Client: The target is a bacterial peptidyl-prolyl cis-trans isomerase: MAIDPSKHYTATIVTDKGEITLQLFADKAPQTVNNFVFLARQGFYDGVTFHRVIRGFMAQTGDPTGTGAGGPGYTFADEFSPDLKHDGPGVVSMANSGPNTNGSQFFITYAAQPHLDGVHTVFGKVTAGMDVLEKLTPRDPQQNPNAPPGDRIRTIRITEE

The starting minibinder is: SLKAALERALEILDTDIKMYELAKEEGMPVSFPGPPGFTDDEQYEIAKEKRRLVKAALEELSQ

This is the structural model for those sequences.
């Protein structure tokens, strides 16, 4: 593993609009957090955009192609926890295309999305920078497939404590 | 163009194969996606064969 699940992991998503700080739940979703940290440390998310940003719903990123169909070339299993729900803004959760299809794409909620509980793996929460998340340019590829690229992640810094 | 499409396909295949190999090397419990009825090892070998065929096609277009 790239992580020690007994330690505390923080991620800082650096964008041109500011930083978004996440606490990662390595104890409850160890494989998911391990994958996220592994990809971040490889620079996989550098230059990746927020390709789908829907106000009142969520901001989605982590696809290096920017199309919504991309990933890291592999998938891994869901890690659901009864303690971790889409119960408010700032929940960090994995995008997928059905059971056990987690790759690299993730989203951050703008509001509670309880219908996603038990369908998407929650693995973190925003601890700072919700104001930055709210500044992201709305982008709905289904409504406008020719929209310019979304806001870019410069990098994701990982802090281990 | 056909050449550009093949270059894009090669880039995607090469990236997918490299990231899967790195993840496996780290001991991560990952799967190589593909059609049902094949194992992860078989899907991985199919991806490598596709990469070889795309490279061969690009070489033919350069002649």
């Amino acid at each position: 593993m790239a992580i020690d699940p007994s330690k505390h992991y923080t991620a800082t998503i650096v964008t041109d609009k500011g930083e978004i700080t996440l606490q990662l739940f390595a104890d409850k979703a160890p494989q998911t957090v391990n994958n996220f940290v592994f990809l971040a440390r490889q620079g996989f998310y550098d230059g990746v955009t927020f390709h789908r940003v829907i106000r009142g719903f969520m901001a989605q990123t982590g696809d290096p192609t920017g199309t919504g169909a991309g990933g890291p070339g592999y998938t891994f299993a869901d890690e659901f926890s009864p303690d971790l729900k889409h119960d408010g803004p700032g929940v960090v959760s994995m995008a997928n295309s059905g059971p056990n299809t987690n790759g690299s794409q993730f989203f951050i909620t703008y509001a509670a999305q309880p219908h996603l509980d038990g369908v998407h793996t929650v693995f973190g929460k925003v601890t700072a920078g919700m104001d930055v998340l709210e500044k992201l340019t709305p982008r709905d590829p289904q409504q406008n497939p020719n929209a310019p690229p979304g806001d870019r992640i410069r990098t994701i810094r990982i802090t281990e404590e | 163009s056909l050449k550009a499409a093949l270059e894009r396909a090669l880039e995607i295949l090469d990236t997918d194969i490299k990231m899967y190999e790195l993840a496996k090397e780290e001991g991560m419990p990952v799967s190589f996606p593909g059609p049902p009825g094949f194992t992860d090892d078989e899907q991985y070998e199919i991806a490598k064969e596709k990469r070889r065929l795309v490279k061969a096609a690009l070489e033919e277009l350069s002649q």

Consultant: Every structure and every effect on binding discussed here is predicted by computation rather than measured.

Client: What does M19E do to the starting binder?

Consultant: Predicted binding is much weaker. M19, in the binder's first helix, rests against the target's F38 and F44, whereas the mutant has no reliable placement. A charged carboxylate is probably a poor replacement for a greasy side chain beside aromatic rings. The starting design remains the running best.

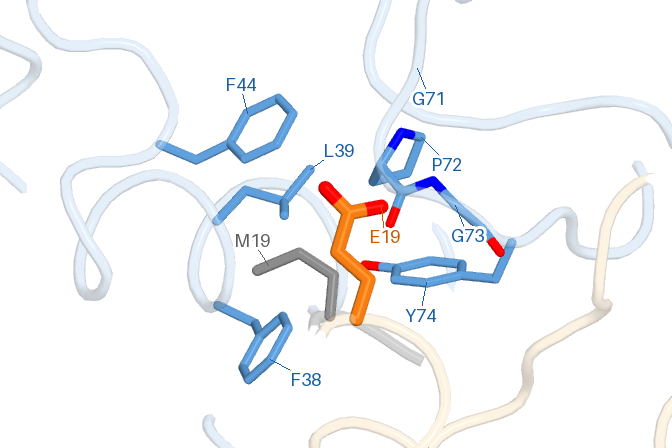
M19E overlaid on the earlier pose near target F38, L39 and F44, with the old side chain gray, the new one orange and target residues blue. These views use one predicted model apiece and draw its polar contacts as dashes; some don't hold up in repeat predictions, and the text doesn't count them.

Client: What about Y20L with E26N, in the same helix?

Consultant: The pair is expected to reduce affinity sharply. Y20 only grazes target P72, G73 and Y74, while E26 leans on target F38. Losing a ring at one position or reach at the other could matter, but the mutant's position is too uncertain to tell which.

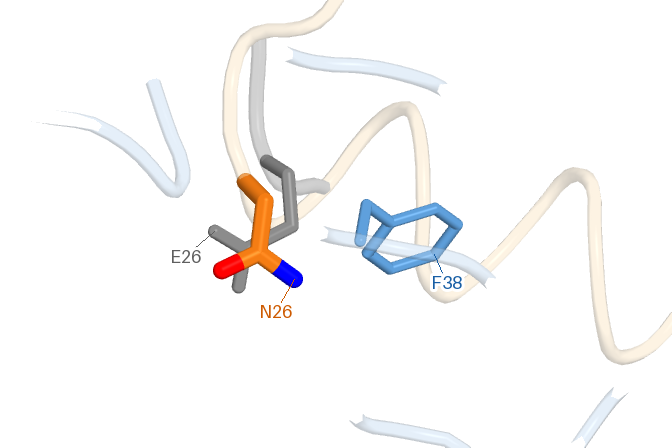
E26N beside target F38.

Client: And A23K together with E26A?

Consultant: Predicted binding is far weaker, with no dependable bound arrangement. The small helix residue A23 sits against target F38 and Y74, where lysine may be too long and too charged. Alanine at 26 also removes most of a side chain that meets F38, so either substitution could be responsible.

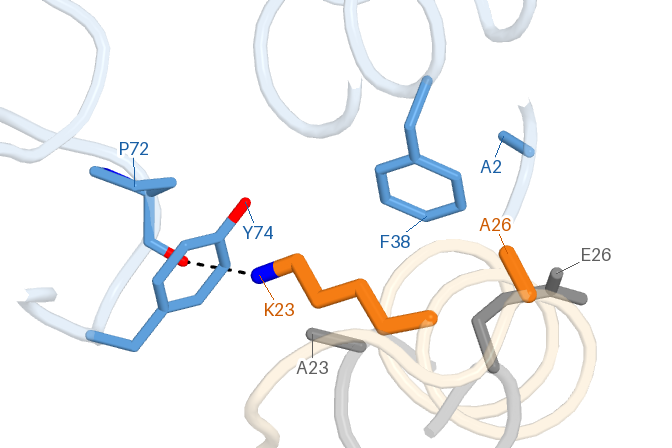
A23K and E26A near target F38, P72 and Y74.

Client: How does D16Q with S31R fare?

Consultant: Predicted binding is much stronger, and this mutant becomes the running best. In the helix, D16 simply lies against target G73. The longer, neutral Q16 keeps that contact, reaches P72 and hydrogen bonds to the backbone of G71. In the binder's loop, R31 makes the same backbone-to-backbone hydrogen bond with target T75 as serine does. Elsewhere, binder I12 gains contact with target T65 and binder T15 with target F44, while M19 loses F38. Glutamine's new bond is a plausible explanation, though the two substitutions are not separated.

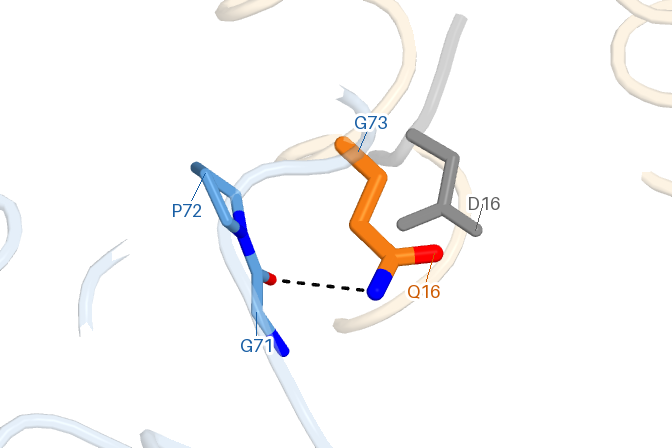
D16Q beside target G71, P72 and G73.

Client: On that new background, what happens with Y20H and M28D?

Consultant: They are expected to reduce affinity greatly, and the complex can no longer be modelled with confidence. M28, in the loop after the helix, lies against target N35 and F38, and a short, charged aspartate seems ill suited to covering that ring. Histidine also puts a smaller, more polar ring near target Y74, so the cause is ambiguous.

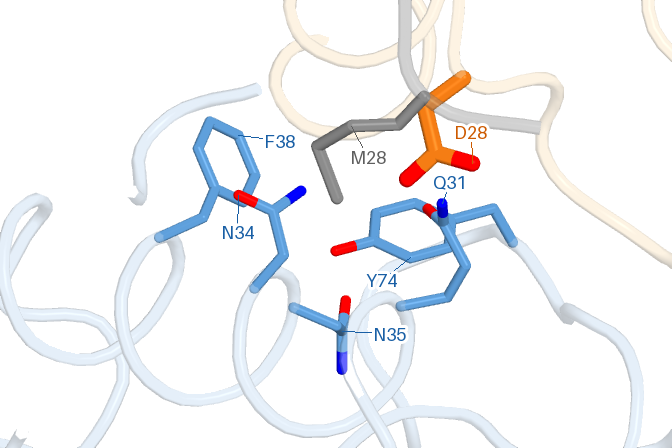
M28D overlaid on the earlier pose near target N34, N35 and F38.

Client: Suppose the loop takes M28R and R31L.

Consultant: Much weaker binding is predicted, with no trustworthy placement. Arginine brings a charge to where M28 meets target N35 and F38. Position 31 holds target T75 through its backbone, which leucine could in principle do too. That points suspicion toward M28R, but this pair cannot settle it.

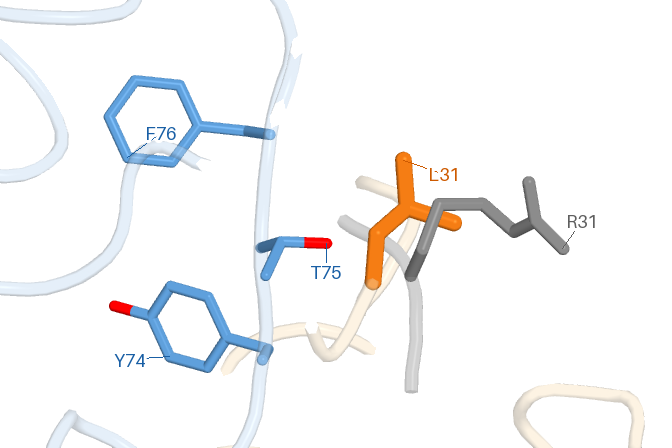
R31L overlaid on the earlier pose near target Y74, T75 and F76.

Client: What does P33A do, farther along the loop?

Consultant: It is expected to enhance affinity, and it joins the running best. P33 rests on target Y74. A33 keeps that contact, adds one with G73 and forms a backbone-to-backbone hydrogen bond with G73. Proline lacks a backbone NH to donate, so replacing it probably lets the binder's loop pair more fully with the target's.

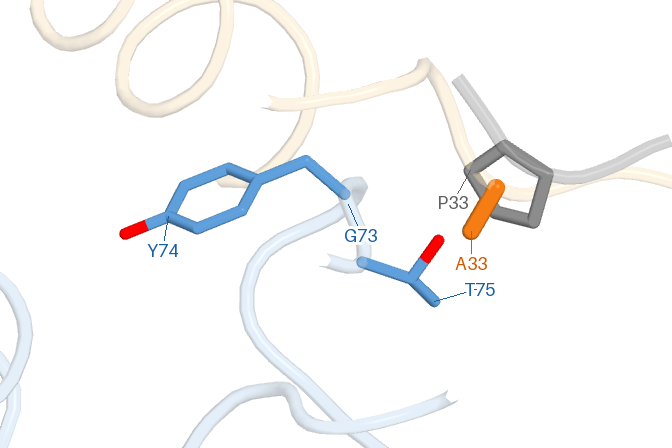
P33A beside target G73, Y74 and T75.

Client: Back in the helix, how about L22F?

Consultant: Predicted binding becomes far weaker. L22 sits against target F38, and with phenylalanine there the binder finds no convincing position. Both residues are hydrophobic, so I infer a problem of shape: the larger, rigid ring may not fit where leucine does.

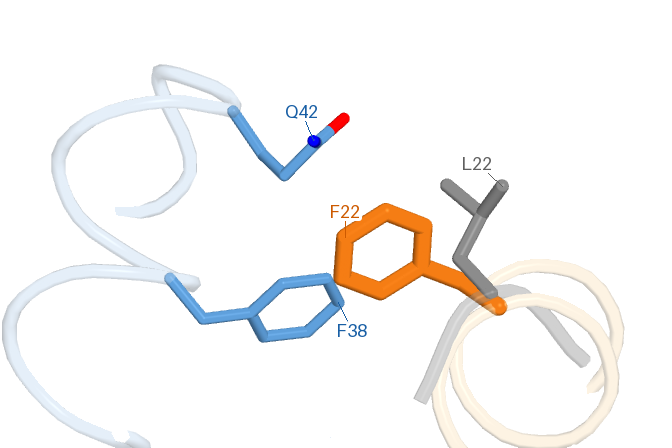
L22F overlaid on the earlier pose near target F38 and Q42.

Client: What is the result of Q16Y with F32V?

Consultant: A large reduction in affinity is expected. Y16 still lies against target P72 and G73, but glutamine's hydrogen bond to the G71 backbone is gone. Loop position 32 only skims target G73 and Y74 with either residue. The missing bond is the clearest change, although valine could also alter the loop's shape.

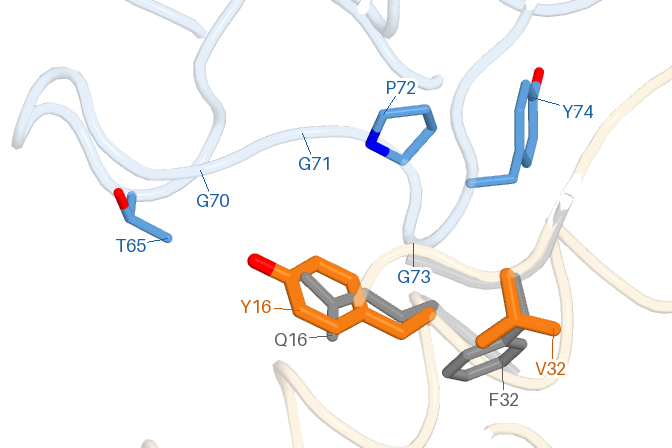
Q16Y and F32V near target G71, P72, G73 and Y74.

Client: And isoleucine at two positions, Q16I and A33I?

Consultant: Predicted binding is again much weaker. I16 touches target P72 and G73, but its side chain cannot hydrogen bond to G71. I33 preserves the backbone bond with G73 and even extends to target T75, while binder Y20 loses the contact it has with target Y74 in the running best. Both mutants that replace Q16 lose the G71 bond, suggesting that nonpolar contact alone is insufficient there, though each carries a second substitution.

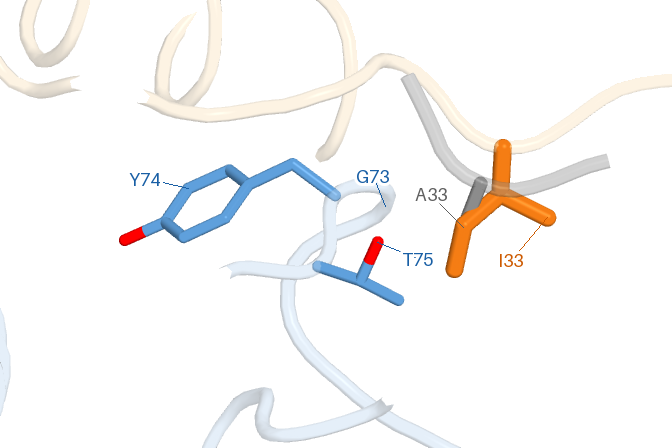
A33I beside target G73, Y74 and T75.

Client: What happens with R8K and A33P?

Consultant: The combination is expected to reduce affinity. R8, early in the helix, hydrogen bonds to the backbone of target P64, whereas K8 makes no lasting contact. Restoring proline at 33 removes the bond and contact with target G73, leaving Y74, and binder Y20 again slips off Y74. This agrees with the earlier gain from P33A, although R8K may contribute.

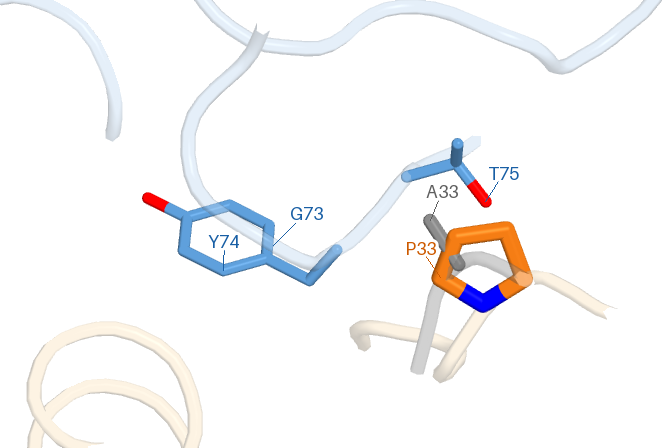
A33P beside target G73, Y74 and T75.

Client: What does M28R do alone?

Consultant: Predicted binding is far weaker, so this substitution needs no help from R31L to do damage. Methionine's fit against target N35 and F38 gives way to an uncertain complex. Mutants carrying either charge at 28 fare badly, which suggests that this spot prefers an uncharged, hydrophobic side chain.

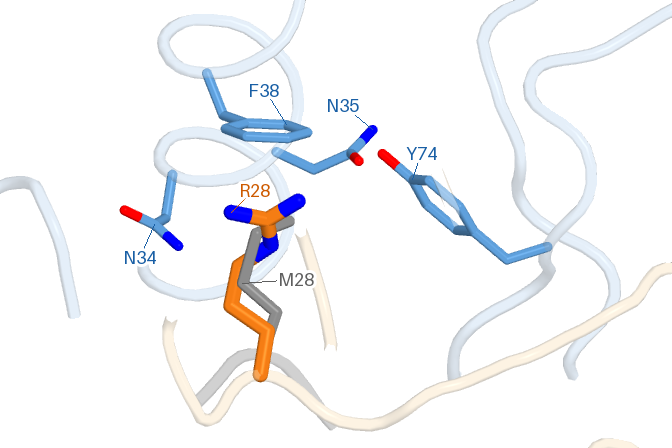
M28R overlaid on the earlier pose near target N35, F38 and Y74.

Client: How about R8T with A23L in the helix?

Consultant: Expected affinity falls steeply, and no reliable binding arrangement emerges. Threonine is probably too short to reproduce R8's bond to target P64. Leucine adds bulk where A23 meets target F38 and Y74. Taken with A23K, this hints at little spare room there, whether the newcomer is charged or greasy, but neither replacement appears alone.

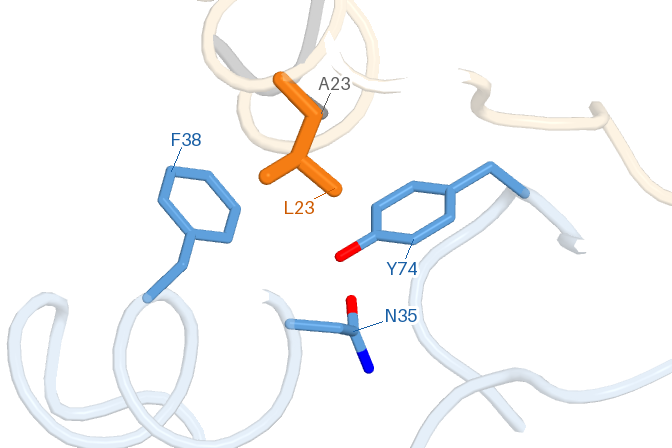
A23L overlaid on the earlier pose near target N35, F38 and Y74.

Client: What do F32M and A33K do in the loop?

Consultant: They make predicted binding stronger, and both enter the running best. M32, like phenylalanine, only brushes target G73 and Y74. K33 retains the backbone bond with G73 and the contacts with G73 and Y74, and also reaches T75. That added contact may help, but I33 makes it too in a mutant that fares badly, and the share due to M32 is unknown.

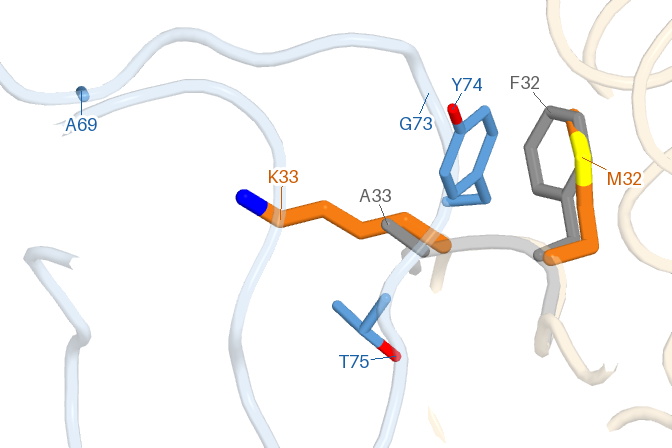
A33K and F32M near target G73, Y74 and T75.

Client: From there, what about M19V and V30T?

Consultant: Predicted binding is much weaker, and the binder's placement becomes doubtful. In the running best, M19 reaches target L39, Q42 and F44, a span that valine may be too short to cover. Loop residue V30 lies on target Y74, and threonine swaps one of its methyl groups for a polar hydroxyl. Either change could undermine the hydrophobic fit.

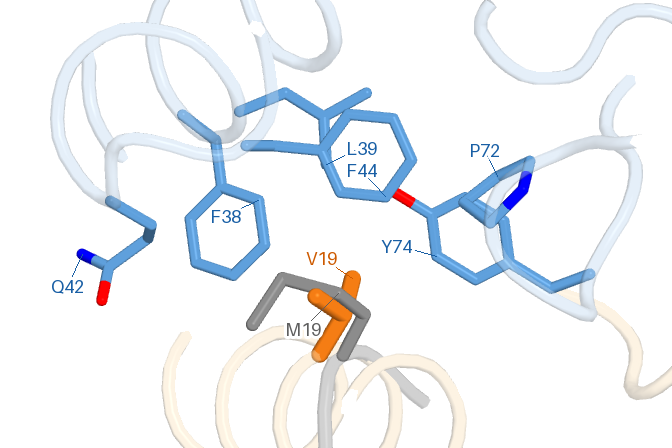
M19V near target F38, L39, Q42 and F44.

Client: What if the loop's basic residues trade places, with R31K and K33R?

Consultant: Predicted binding is essentially unchanged, so the running best stays. K31 keeps the backbone bond with target T75. R33 keeps its own with G73 and still touches G73 and Y74, giving up the T75 contact while gaining a hydrogen bond to the backbone of target A69. The main-chain pairing survives, which probably explains the tolerance.

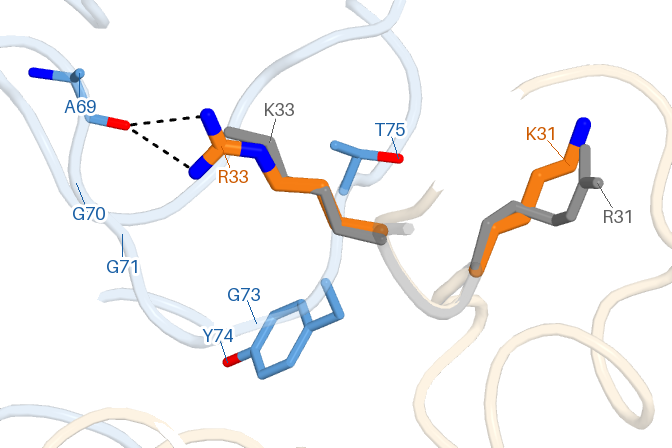
K33R and R31K near target A69, G73, Y74 and T75.

Client: What is the effect of Y20E?

Consultant: It is expected to reduce affinity substantially. From the helix, Y20 rests against target Y74, whereas E20 makes only glancing contact with P72 and Y74. The likely cost is exchanging a broad aromatic surface for a charged group that covers the target's ring poorly.

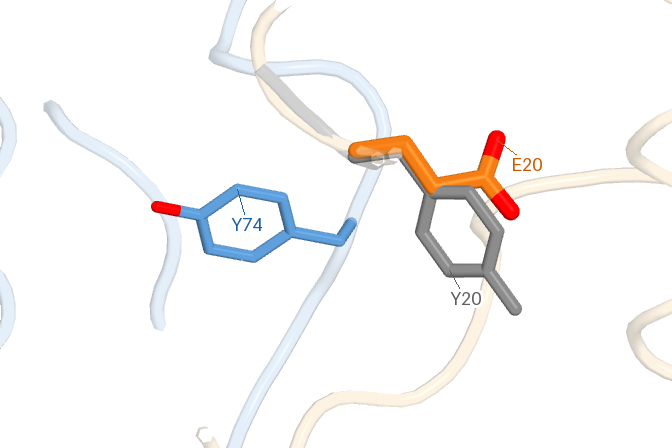
Y20E beside target Y74.

Client: How does V30I with M32K turn out?

Consultant: Far weaker binding is predicted. I30 still meets target Y74, but K32 has no persistent target contact, and neighbouring K33 loses both its backbone bond with G73 and its contact with Y74. Binder M28 now touches target N34, and R31 touches target N100 and hydrogen bonds to its backbone. These gains apparently cannot offset the disturbed loop pairing, which either substitution might cause.

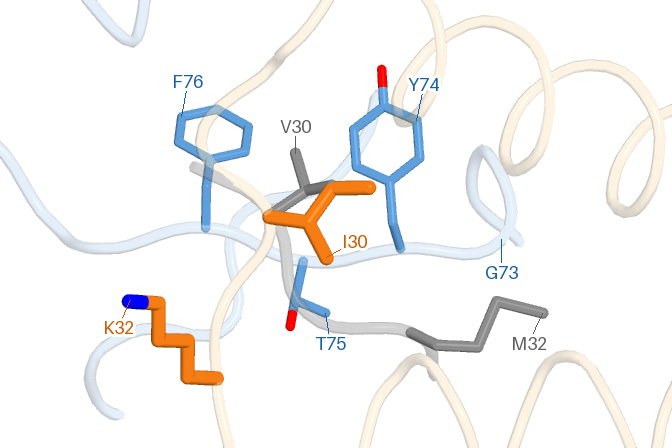
V30I and M32K near target G73, Y74, T75 and F76.

Client: And Y20A?

Consultant: Predicted binding is much weaker. Alanine gives up the contact with target Y74, and the binder shifts. Q16 loses its bond to target G71 and its contact with P72. Binder I12 moves from target T65 to P64 and P72, and binder R8 settles against P64. With glutamate also faring badly, and the mutants containing leucine or histidine too, tyrosine seems to help position the whole helix.

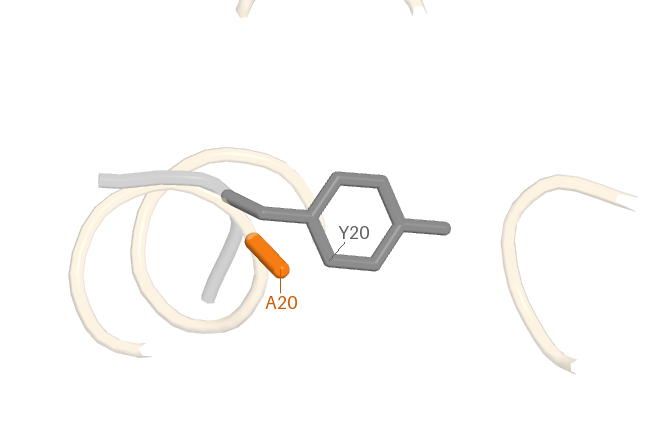
Y20A, with the old binder laid onto the new pose and no target residue close enough to be drawn.

Client: Which design comes out best overall?

Consultant: The one carrying D16Q, S31R, F32M and P33K relative to the start. Its predicted binding is much stronger, and its interface is modelled with confidence. Its sequence is: SLKAALERALEILDTQIKMYELAKEEGMPVRMKGPPGFTDDEQYEIAKEKRRLVKAALEELSQ

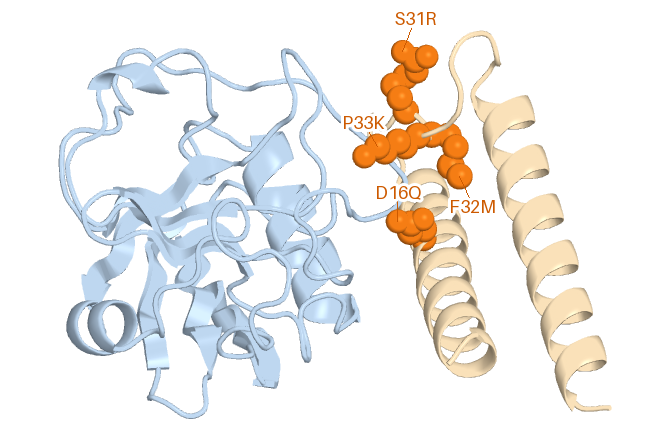
The whole final complex, with the target pale blue, the binder pale orange and side chains that differ from the start as orange spheres.

Client: So what does this target want from a binder?

Consultant: The predictions favor a closely fitted, largely hydrophobic surface over the target's F38, F44 and Y74. On the binder, that means a long, nonpolar M19 reaching target L39, Q42 and F44, with L22 and M28 against F38, and aromatic Y20 against Y74. A small A23 between the rings and a nonpolar V30 on Y74 also look preferable, though that evidence comes from paired substitutions. Binder I12, T15, E26 and P29 complete the edges.

They also favor hydrogen bonds to the backbone of the target's loop. Glutamine at binder position 16 reaches G71, while the main chain at 31 and 33 pairs with T75 and G73. Lysine or arginine suits both of those loop positions.

The predictions argue against charge at 19, 20 or 28, a ring at 22, a tiny side chain at 20 and proline at 33. More tentatively, avoid bulk at 23, replacing Q16, and changes at 30 and 32 that disturb the backbone pairing.